# Substitutions in a minibinder against a PaaI family thioesterase

Target, a PaaI family thioesterase: MPGTTLMNGFEFVTGLSQGTLPRPPMADLLPFTLLPPDEGHVELLARPEARFLNMMNTVHGGWIMTMLDTAMSLAAQTTLASGEVCPSQETSAKFVRPISADCGELRITGKVISRGRTVITLDGRIENPQGKLYAHGTSTCLIVRPGT

Starting minibinder: GLEEVERISQGYVMMVRKEGYTLIAQNKDRLSPEQIEELNAIIDDYVQQMNDAFEEFLEAAKYGDLAELAEELYARLRELLEEARAASIELVNQ

Structure prediction before any mutation:
Amino acid sequence: MPGTTLMNGFEFVTGLSQGTLPRPPMADLLPFTLLPPDEGHVELLARPEARFLNMMNTVHGGWIMTMLDTAMSLAAQTTLASGEVCPSQETSAKFVRPISADCGELRITGKVISRGRTVITLDGRIENPQGKLYAHGTSTCLIVRPGT
Amino acid sequence: GLEEVERISQGYVMMVRKEGYTLIAQNKDRLSPEQIEELNAIIDDYVQQMNDAFEEFLEAAKYGDLAELAEELYARLRELLEEARAASIELVNQ
């Protein structure tokens, strides 16, 4: 039964957004809400917490990189067939504005820019509700077909 | 309903496959063909155990409380996922 009907990547990310599938353990340490996805496009909501701040009350770059990488990786996942995986090969970010504890809820967007036969390129952004940009990122992942 | 339980079970199977195949892809330059075969066997074994757990759920659901049985199934699937992770990581770190 399960072996004959295979979930695709969009269905998988949708399940994550609905809370019906297990969350990665990292989500307990760096919480975010995954909004219902579109193909090639995901949004996360996250609020900076005091435990992620440095001594100057700004959010650590590691948090920023994790949020961007998560959004971009999930966006890529929404485009994959059931037999495909897409491990990240490169993720980079530009820290445009410091994020402080009082920034409130931030929106992290991941978007597929292009998908070829073997490569997906991605764009990511962290913005506040008014559209102010705090960080921008890019990522590349390779599509792998298992079972060969 | 049963359709939802099946979809969730397939998500766990997808997680095992996705995580296992990603581990192979990330380590292919340092793993022998025998180690890759062993890792694929681990993936297949845990996928089979998850499928077996779902089939046991289907049989039990004919006679019992669907919601209670589904929660038992999900607990078992979570356990199998953790075991698959541990076995896969142990093999790669040999």
């Amino acid at each position: 039964m399960p072996g004959t009907t295979l979930m695709n990547g969009f269905e998988f990310v949708t399940g994550l957004s609905q809370g019906t599938l297990p969350r990665p353990p990292m989500a307990d340490l760096l919480p975010f809400t995954l909004l219902p996805p579109d193909e090639g496009h995901v949004e996360l909501l996250a609020r900076p917490e005091a435990r992620f701040l440095n001594m100057m009350n700004t959010v650590h770059g590691g948090w920023i990189m994790t949020m961007l990488d998560t959004a971009m990786s999930l966006a890529a996942q929404t485009t994959l067939a059931s037999g495909e995986v897409c491990p990240s090969q490169e993720t980079s970010a530009k820290f445009v504005r410091p994020i402080s504890a009082d920034c409130g809820e931030l929106r992290i967007t991941g978007k597929v820019i292009s998908r070829g036969r073997t490569v997906i390129t991605l764009d990511g952004r962290i913005e506040n509700p008014q559209g102010k940009l705090y960080a921008h990122g890019t990522s590349t992942c390779l599509i792998v077909r298992p079972g060969t | 309903g049963l359709e939802e339980v099946e979809r969730i079970s397939q998500g766990y199977v997808m997680m095992v496959r996705k995580e296992g195949y990603t581990l192979i892809a990330q380590n292919k330059d340092r793993l022998s063909p025998e180690q890759i075969e062993e890792l694929n066997a681990i993936i297949d074994d845990y996928v089979q155990q998850m499928n077996d757990a779902f089939e046991e759920f289907l049989e039990a659901a004919k006679y019992g409380d669907l919601a209670e049985l589904a929660e038992e199934l999900y607990a078992r699937l979570r356990e199998l996922l953790e075991e698959a992770r541990a076995a896969s990581i142990e093999l790669v770190n040999q």

All structures and binding outcomes described here were computed, and none was measured.

## Positions across the three binder helices

The first variant, E55→M + L58→Q, came out level with the starting design in the prediction. Both substitutions lay in binder helix 2, one removing a negative charge and the other making a hydrophobic position polar. Neither design could be placed reliably on the target, so there were no contacts to compare. The starting design remained the template, the best design so far and the basis for the next variant.

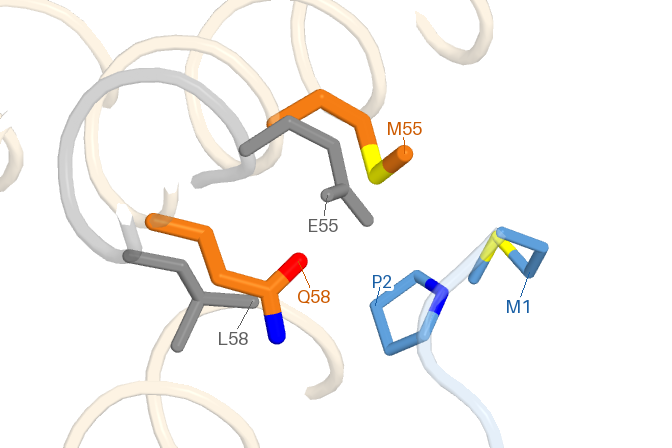
E55→M + L58→Q near target M1 and P2, with old side chains in gray, new ones in orange and target residues in blue. Each close-up shows one of several predicted models, with close polar atoms joined by dashes; some don't hold up in repeat predictions, and the text doesn't count them.

I8→E, in helix 1, was computed to be unfavorable and was discarded. It put a carboxylate in place of a branched hydrocarbon, but the binding mode stayed uncertain and no particular contact could account for the loss.

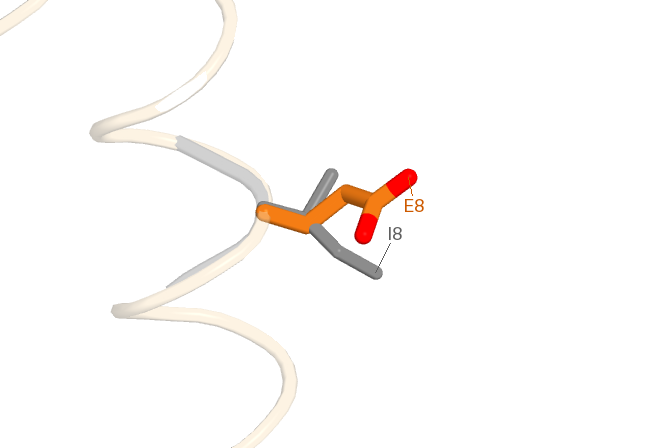
I8→E, with the old binder laid onto the new pose and no target residue near enough to draw.

I8→L also came out behind the template. Leucine preserved the size and hydrophobicity of isoleucine, which suggested that shape might matter here as well, although there was again no dependable complex to inspect.

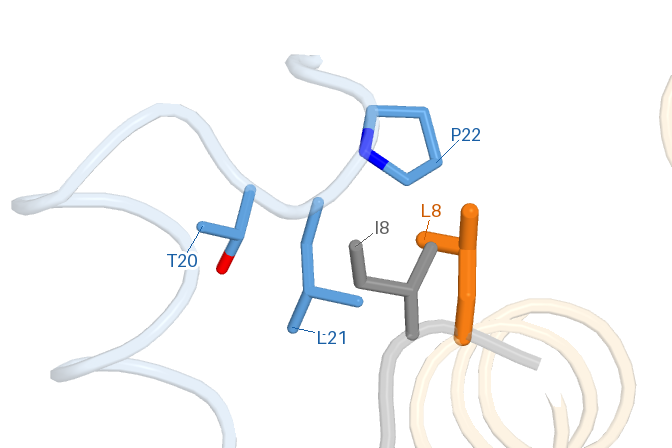
I8→L beside target T20, L21 and P22.

With R85→E, in helix 3, the modelled interface improved. The binder now took a defined position on the target, with E85 resting against target P25. The charge reversal may have suited the region around target R23, but no salt bridge supported that inference. This variant became the template.

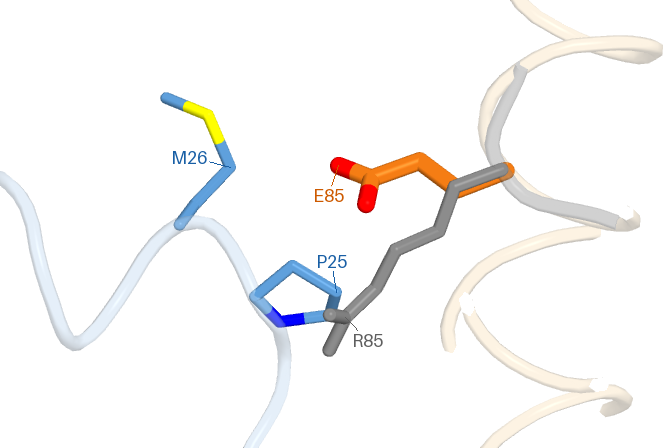
R85→E near target P25 and M26, with the old binder laid onto the new pose.

## Helix 1 and the target loops

Q10→R, in helix 1, produced a large predicted loss. In the template, Q10 lay against target L6 and hydrogen-bonded to the backbone of target M7. With arginine, the binder no longer had a reliable placement, perhaps because a longer, charged side chain fitted poorly so close to the target backbone.

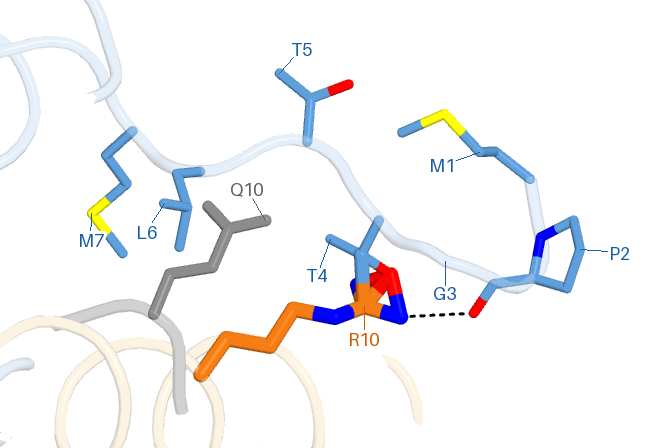
Q10→R alongside target residues M1 to M7.

Q10→W was predicted to be damaging, and glutamine was retained. The binding mode again became uncertain. A rigid indole could plausibly have crowded target L6 and M7, and together the two variants suggested limited room for anything larger than glutamine.

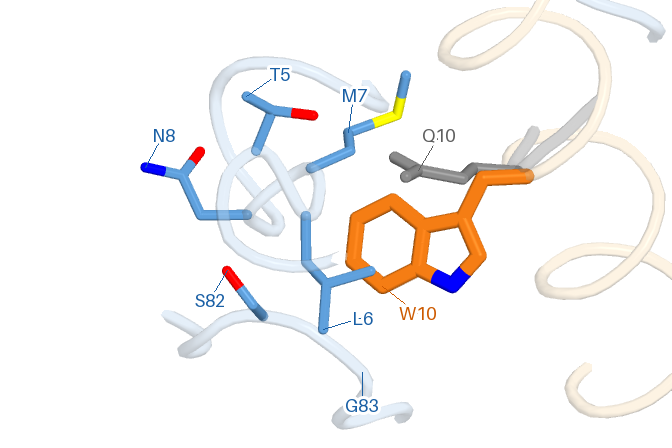
Q10→W near target T5 to N8, S82 and G83, with the variant laid onto the earlier design's pose.

A25→L, toward the end of helix 1, came out behind in the prediction. The alanine had only grazed target S88 and Q89, and enlarging it left the complex poorly defined. Leucine may have been too bulky or too nonpolar for these polar neighbors.

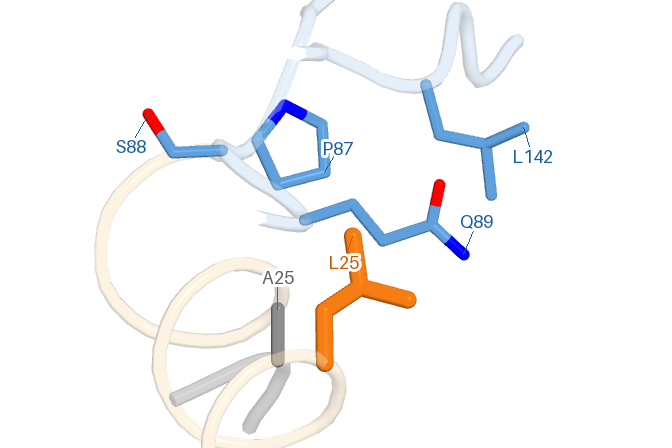
A25→L beside target P87, S88, Q89 and L142.

G11→A, also in helix 1, was computed to be favorable. Glycine had made marginal contact with target M7, F12, L21 and P22, whereas alanine packed against target F12, L21 and P22. The added methyl group probably filled a small hydrophobic space, and alanine also generally stabilizes helices relative to glycine. Elsewhere, binder I8 and M15 gained packing against target P22, and binder R17 against target P146, while binder K18 lost its hydrogen bond to target S73 and its packing with target V85. A11 was carried forward.

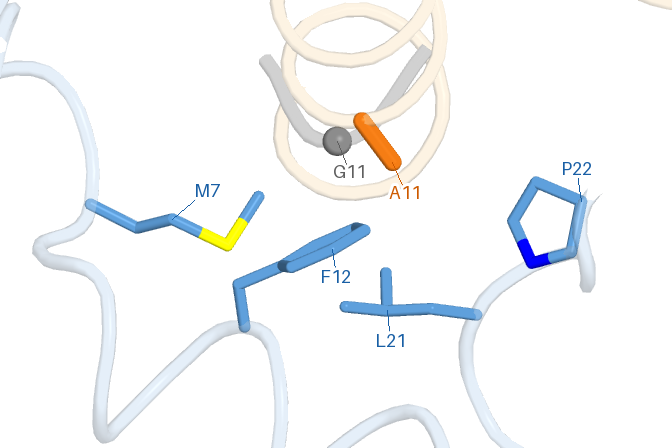
G11→A among target M7, F12, L21 and P22.

Q10→S + K18→M, both in helix 1, gave a predicted gain. Serine gave up the packing and hydrogen bond of glutamine and only brushed target T4 to M7. Lysine had been loosely associated with target S73, Q77 and V85, whereas methionine reached target F12, an aromatic partner well suited to a flexible, nonpolar side chain. Binder R17 gained contact with target L6, and binder S9, N51 and F54 lost theirs with target M1. The methionine contact was a plausible source of the gain, but neither substitution was tested alone. Both entered the template.

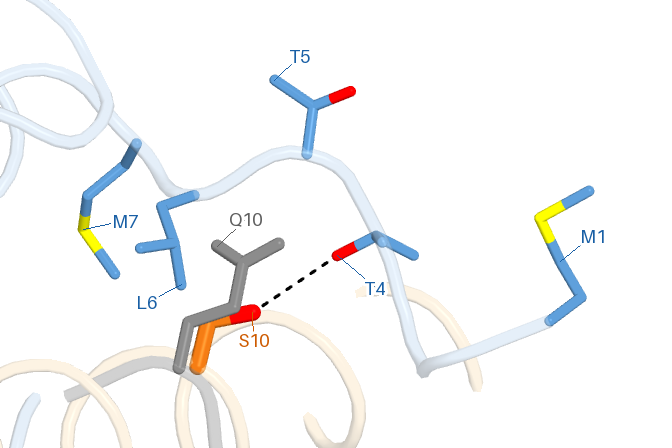
Q10→S beside target M1 and T4 to M7.

## Contacts near the two ends of the target chain

After I89→Q, in helix 3, the modelled interface deteriorated sharply. Isoleucine had made no consistent contact with the target, while glutamine just reached target T4 in a different binding orientation. Direct contacts did not explain the loss; the polar replacement may have disturbed packing among the binder's own helices.

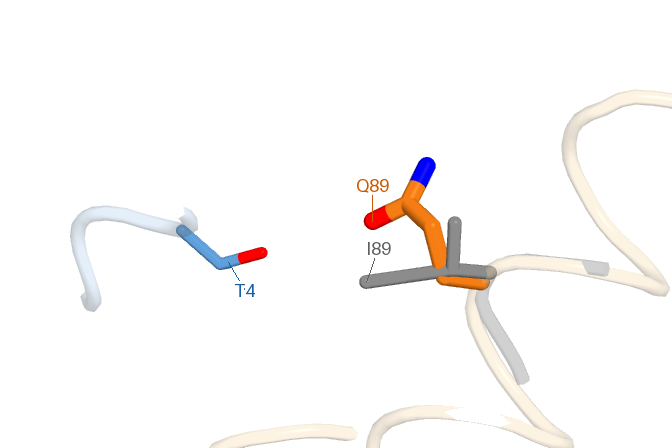
I89→Q near target T4, with the old binder laid onto the new pose.

E6→D + E85→R came out far behind in the prediction. The first substitution shortened a helix 1 side chain that had rested on target T4, and the second restored the starting arginine in helix 3. The variant could not be placed with confidence. Although binder E85 no longer touched the target steadily in the template, its earlier benefit made the reversal a plausible cause. This pair could not separate the two effects, and it was dropped.

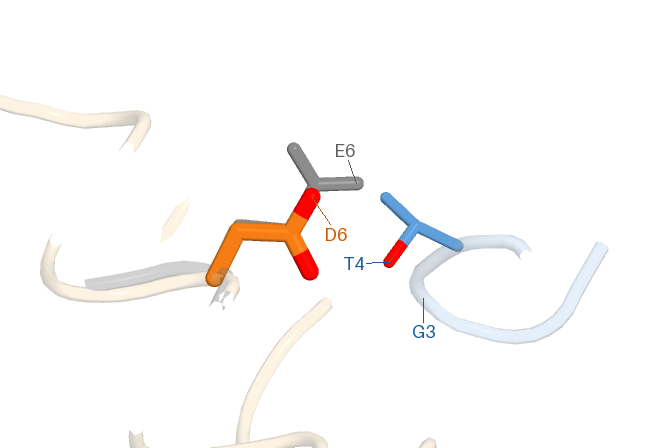
E6→D near target G3 and T4, with the variant laid onto the earlier design's pose.

R17→Y, in helix 1, was computed to be unfavorable. Arginine had packed against target L6 and P146 and hydrogen-bonded to the backbone of target G83, a combination suited to its long chain and polar tip. In the variant, the binder sat differently and tyrosine found no lasting partner on the target.

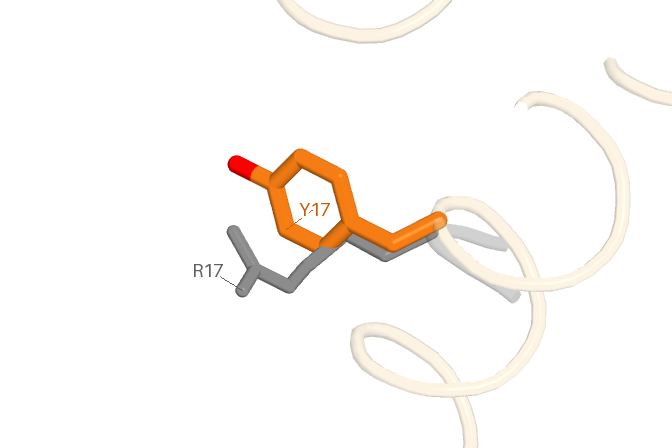
R17→Y, with the old binder laid onto the new pose and no target residue within drawing range.

Y21→H, one helical turn further along, was predicted to be severely damaging. Tyrosine had lain against target V85 and P146, but histidine held no consistent contact. The binder shifted, and packing was also lost between binder E6, M14 and R17 and target T4, M7 and L6, respectively. The smaller, more polar ring probably covered this hydrophobic patch too poorly to keep helix 1 in position.

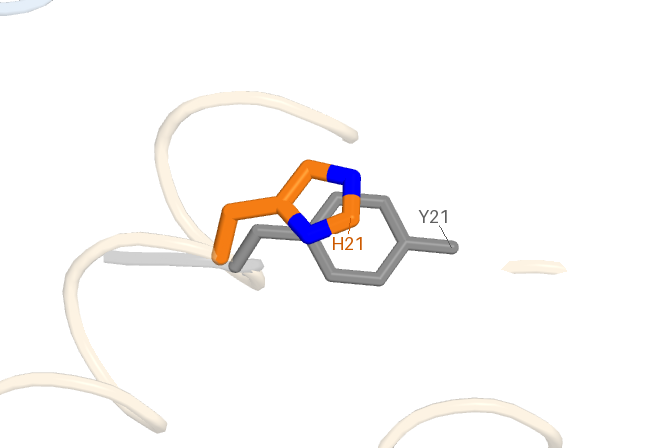
Y21→H, with the old binder laid onto the new pose and no target residue close enough to show.

E55→I, in helix 2, led to a large predicted loss, leaving the template unchanged. Glutamate had only skimmed target M1, P2 and G3, and isoleucine made no stable contact in a rearranged complex. Such light contacts did not explain the size of the effect, though a β-branched hydrophobic residue may have been ill suited to this helical position.

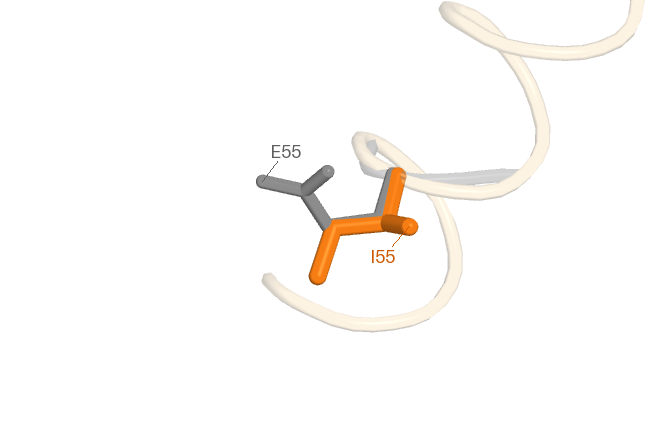
E55→I, with the old binder laid onto the new pose and no target residue near enough to appear.

## The flanks of helix 1 and neighboring helix 2

R7→K, in helix 1, came out behind in the prediction. Arginine had lightly touched target M7, E11 and L21, and lysine did the same except at E11. Binder M18 and Y21 gained packing with target V85 and P87, respectively, but binder E6 lost target T4, and binder V13 and R17 lost target L6. A positive charge alone was apparently insufficient, and arginine was kept.

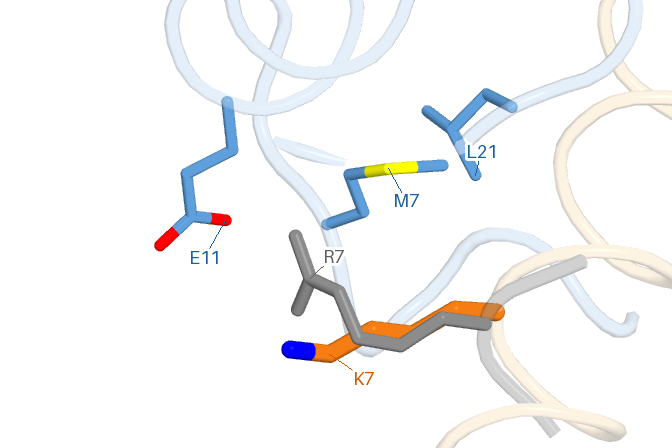
R7→K beside target M7, E11 and L21.

E6→D + R17→Y + T22→H, all in helix 1, was predicted to be advantageous. Aspartate lost the packing that glutamate had made with target T4. Tyrosine preserved the contacts of arginine with target L6 and P146, without the hydrogen bond to target G83. Where threonine had grazed target P87, the longer histidine formed a hydrogen bond to target S88. In addition, binder R7 gained a hydrogen bond to target T20 and packing with target L21, and binder M15 reached target F12.

All three substitutions entered the template, and none could be credited individually. Because R17→Y alone had been unfavorable on the same template, its behavior appeared to depend on the accompanying changes.

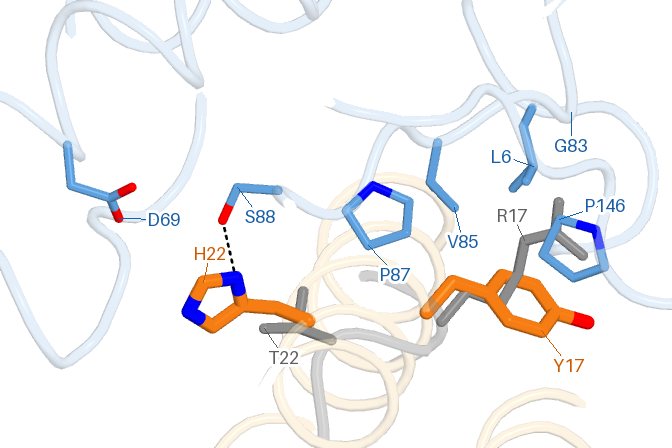
R17→Y + T22→H with target L6, D69, G83, V85, P87, S88 and P146.

With L58→K, in helix 2, the modelled interface improved. Neither leucine nor lysine contacted the target consistently, so the effect was presumably indirect. Binder D6 now packed against target T4 and hydrogen-bonded to both the backbone and side chain of target T5. Binder M15 and Y17 lost packing with target F12 and L6, respectively, and binder R78 lost a hydrogen bond to the backbone of target R23. The contacts did not reveal how lysine brought about this exchange. K58 was carried forward.

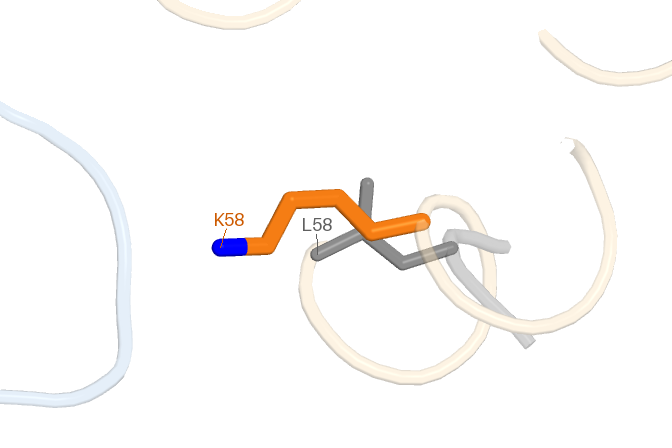
L58→K, with no target residue close enough to be drawn.

R7→W, in helix 1, resulted in a predicted loss and was not retained. Arginine had packed against target M7 and L21, whereas tryptophan lay against target M7 and E11. Binder M15 regained contact with target F12. Since lysine had also come out behind, the position may have favored the particular combination of reach, flexibility and hydrogen bonding that arginine offers.

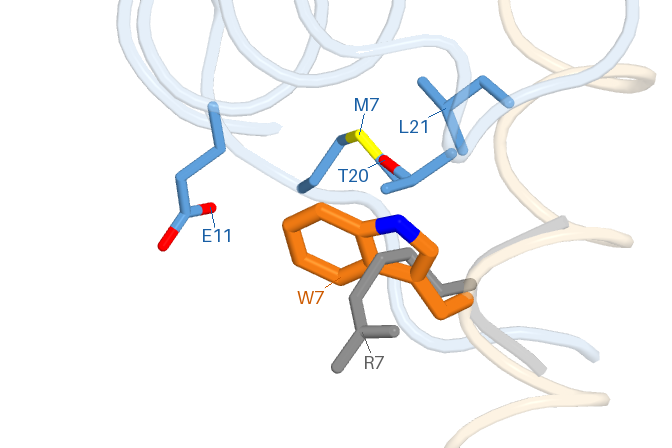
R7→W beside target M7, E11, T20 and L21.

## The complete interface

The best design was the template obtained with L58→K: GLEEVDRISSAYVMMVYMEGYHLIAQNKDRLSPEQIEELNAIIDDYVQQMNDAFEEFKEAAKYGDLAELAEELYARLRELLEEAEAASIELVNQ

It carried E6→D + Q10→S + G11→A + R17→Y + K18→M + T22→H + L58→K + R85→E. It came out far ahead of the starting design in the prediction, with a confidently modelled interface.

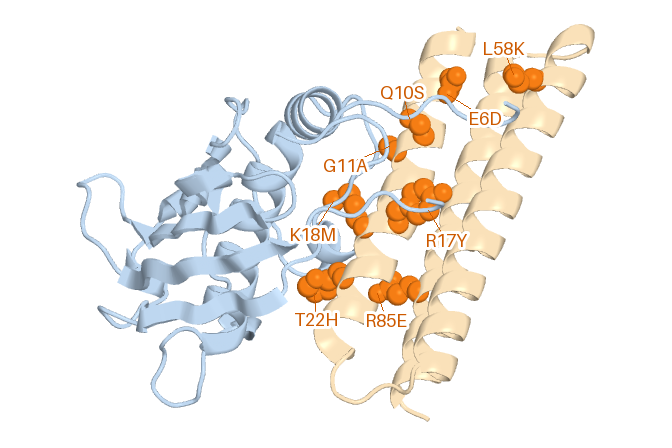
The whole final complex, with the target in pale blue, the binder in pale orange and side chains that differ from the start as orange spheres.

Overall, the predictions favored a helix presenting a largely nonpolar face to the target's loops and F12. A small alanine at binder position 11 fitted against target F12, L21 and P22. Around it, binder I8, Y12 and M15 covered target P22, binder M14 and M18 met target F12, and binder V13 met target L6. Tyrosine at binder position 21 covered target V85, P87, V144 and P146, with binder Y17 also on P146. In helix 3, binder L81 lay against target P25.

Along the target's N-terminal loop, the predictions favored polar side chains able to hydrogen-bond to backbone: binder D6 and S10 to target T5, binder N51 to target T4, and binder E55 to target G3, with packing from binder F54 alongside. At the far end of helix 1, binder Q26 bonded to the backbone of target S88. Binder R7 was preferred beside target M7 and L21, and binder K58 and E85 had each been favorable despite lying outside the final contacts.

The predictions disfavored larger side chains at binder positions 10 and 25, histidine at 21, lysine or tryptophan at 7, isoleucine at 55, glutamine at 89 and, in the starting design, glutamate or leucine at 8. They supported tyrosine at 17 only in the company of D6 and H22.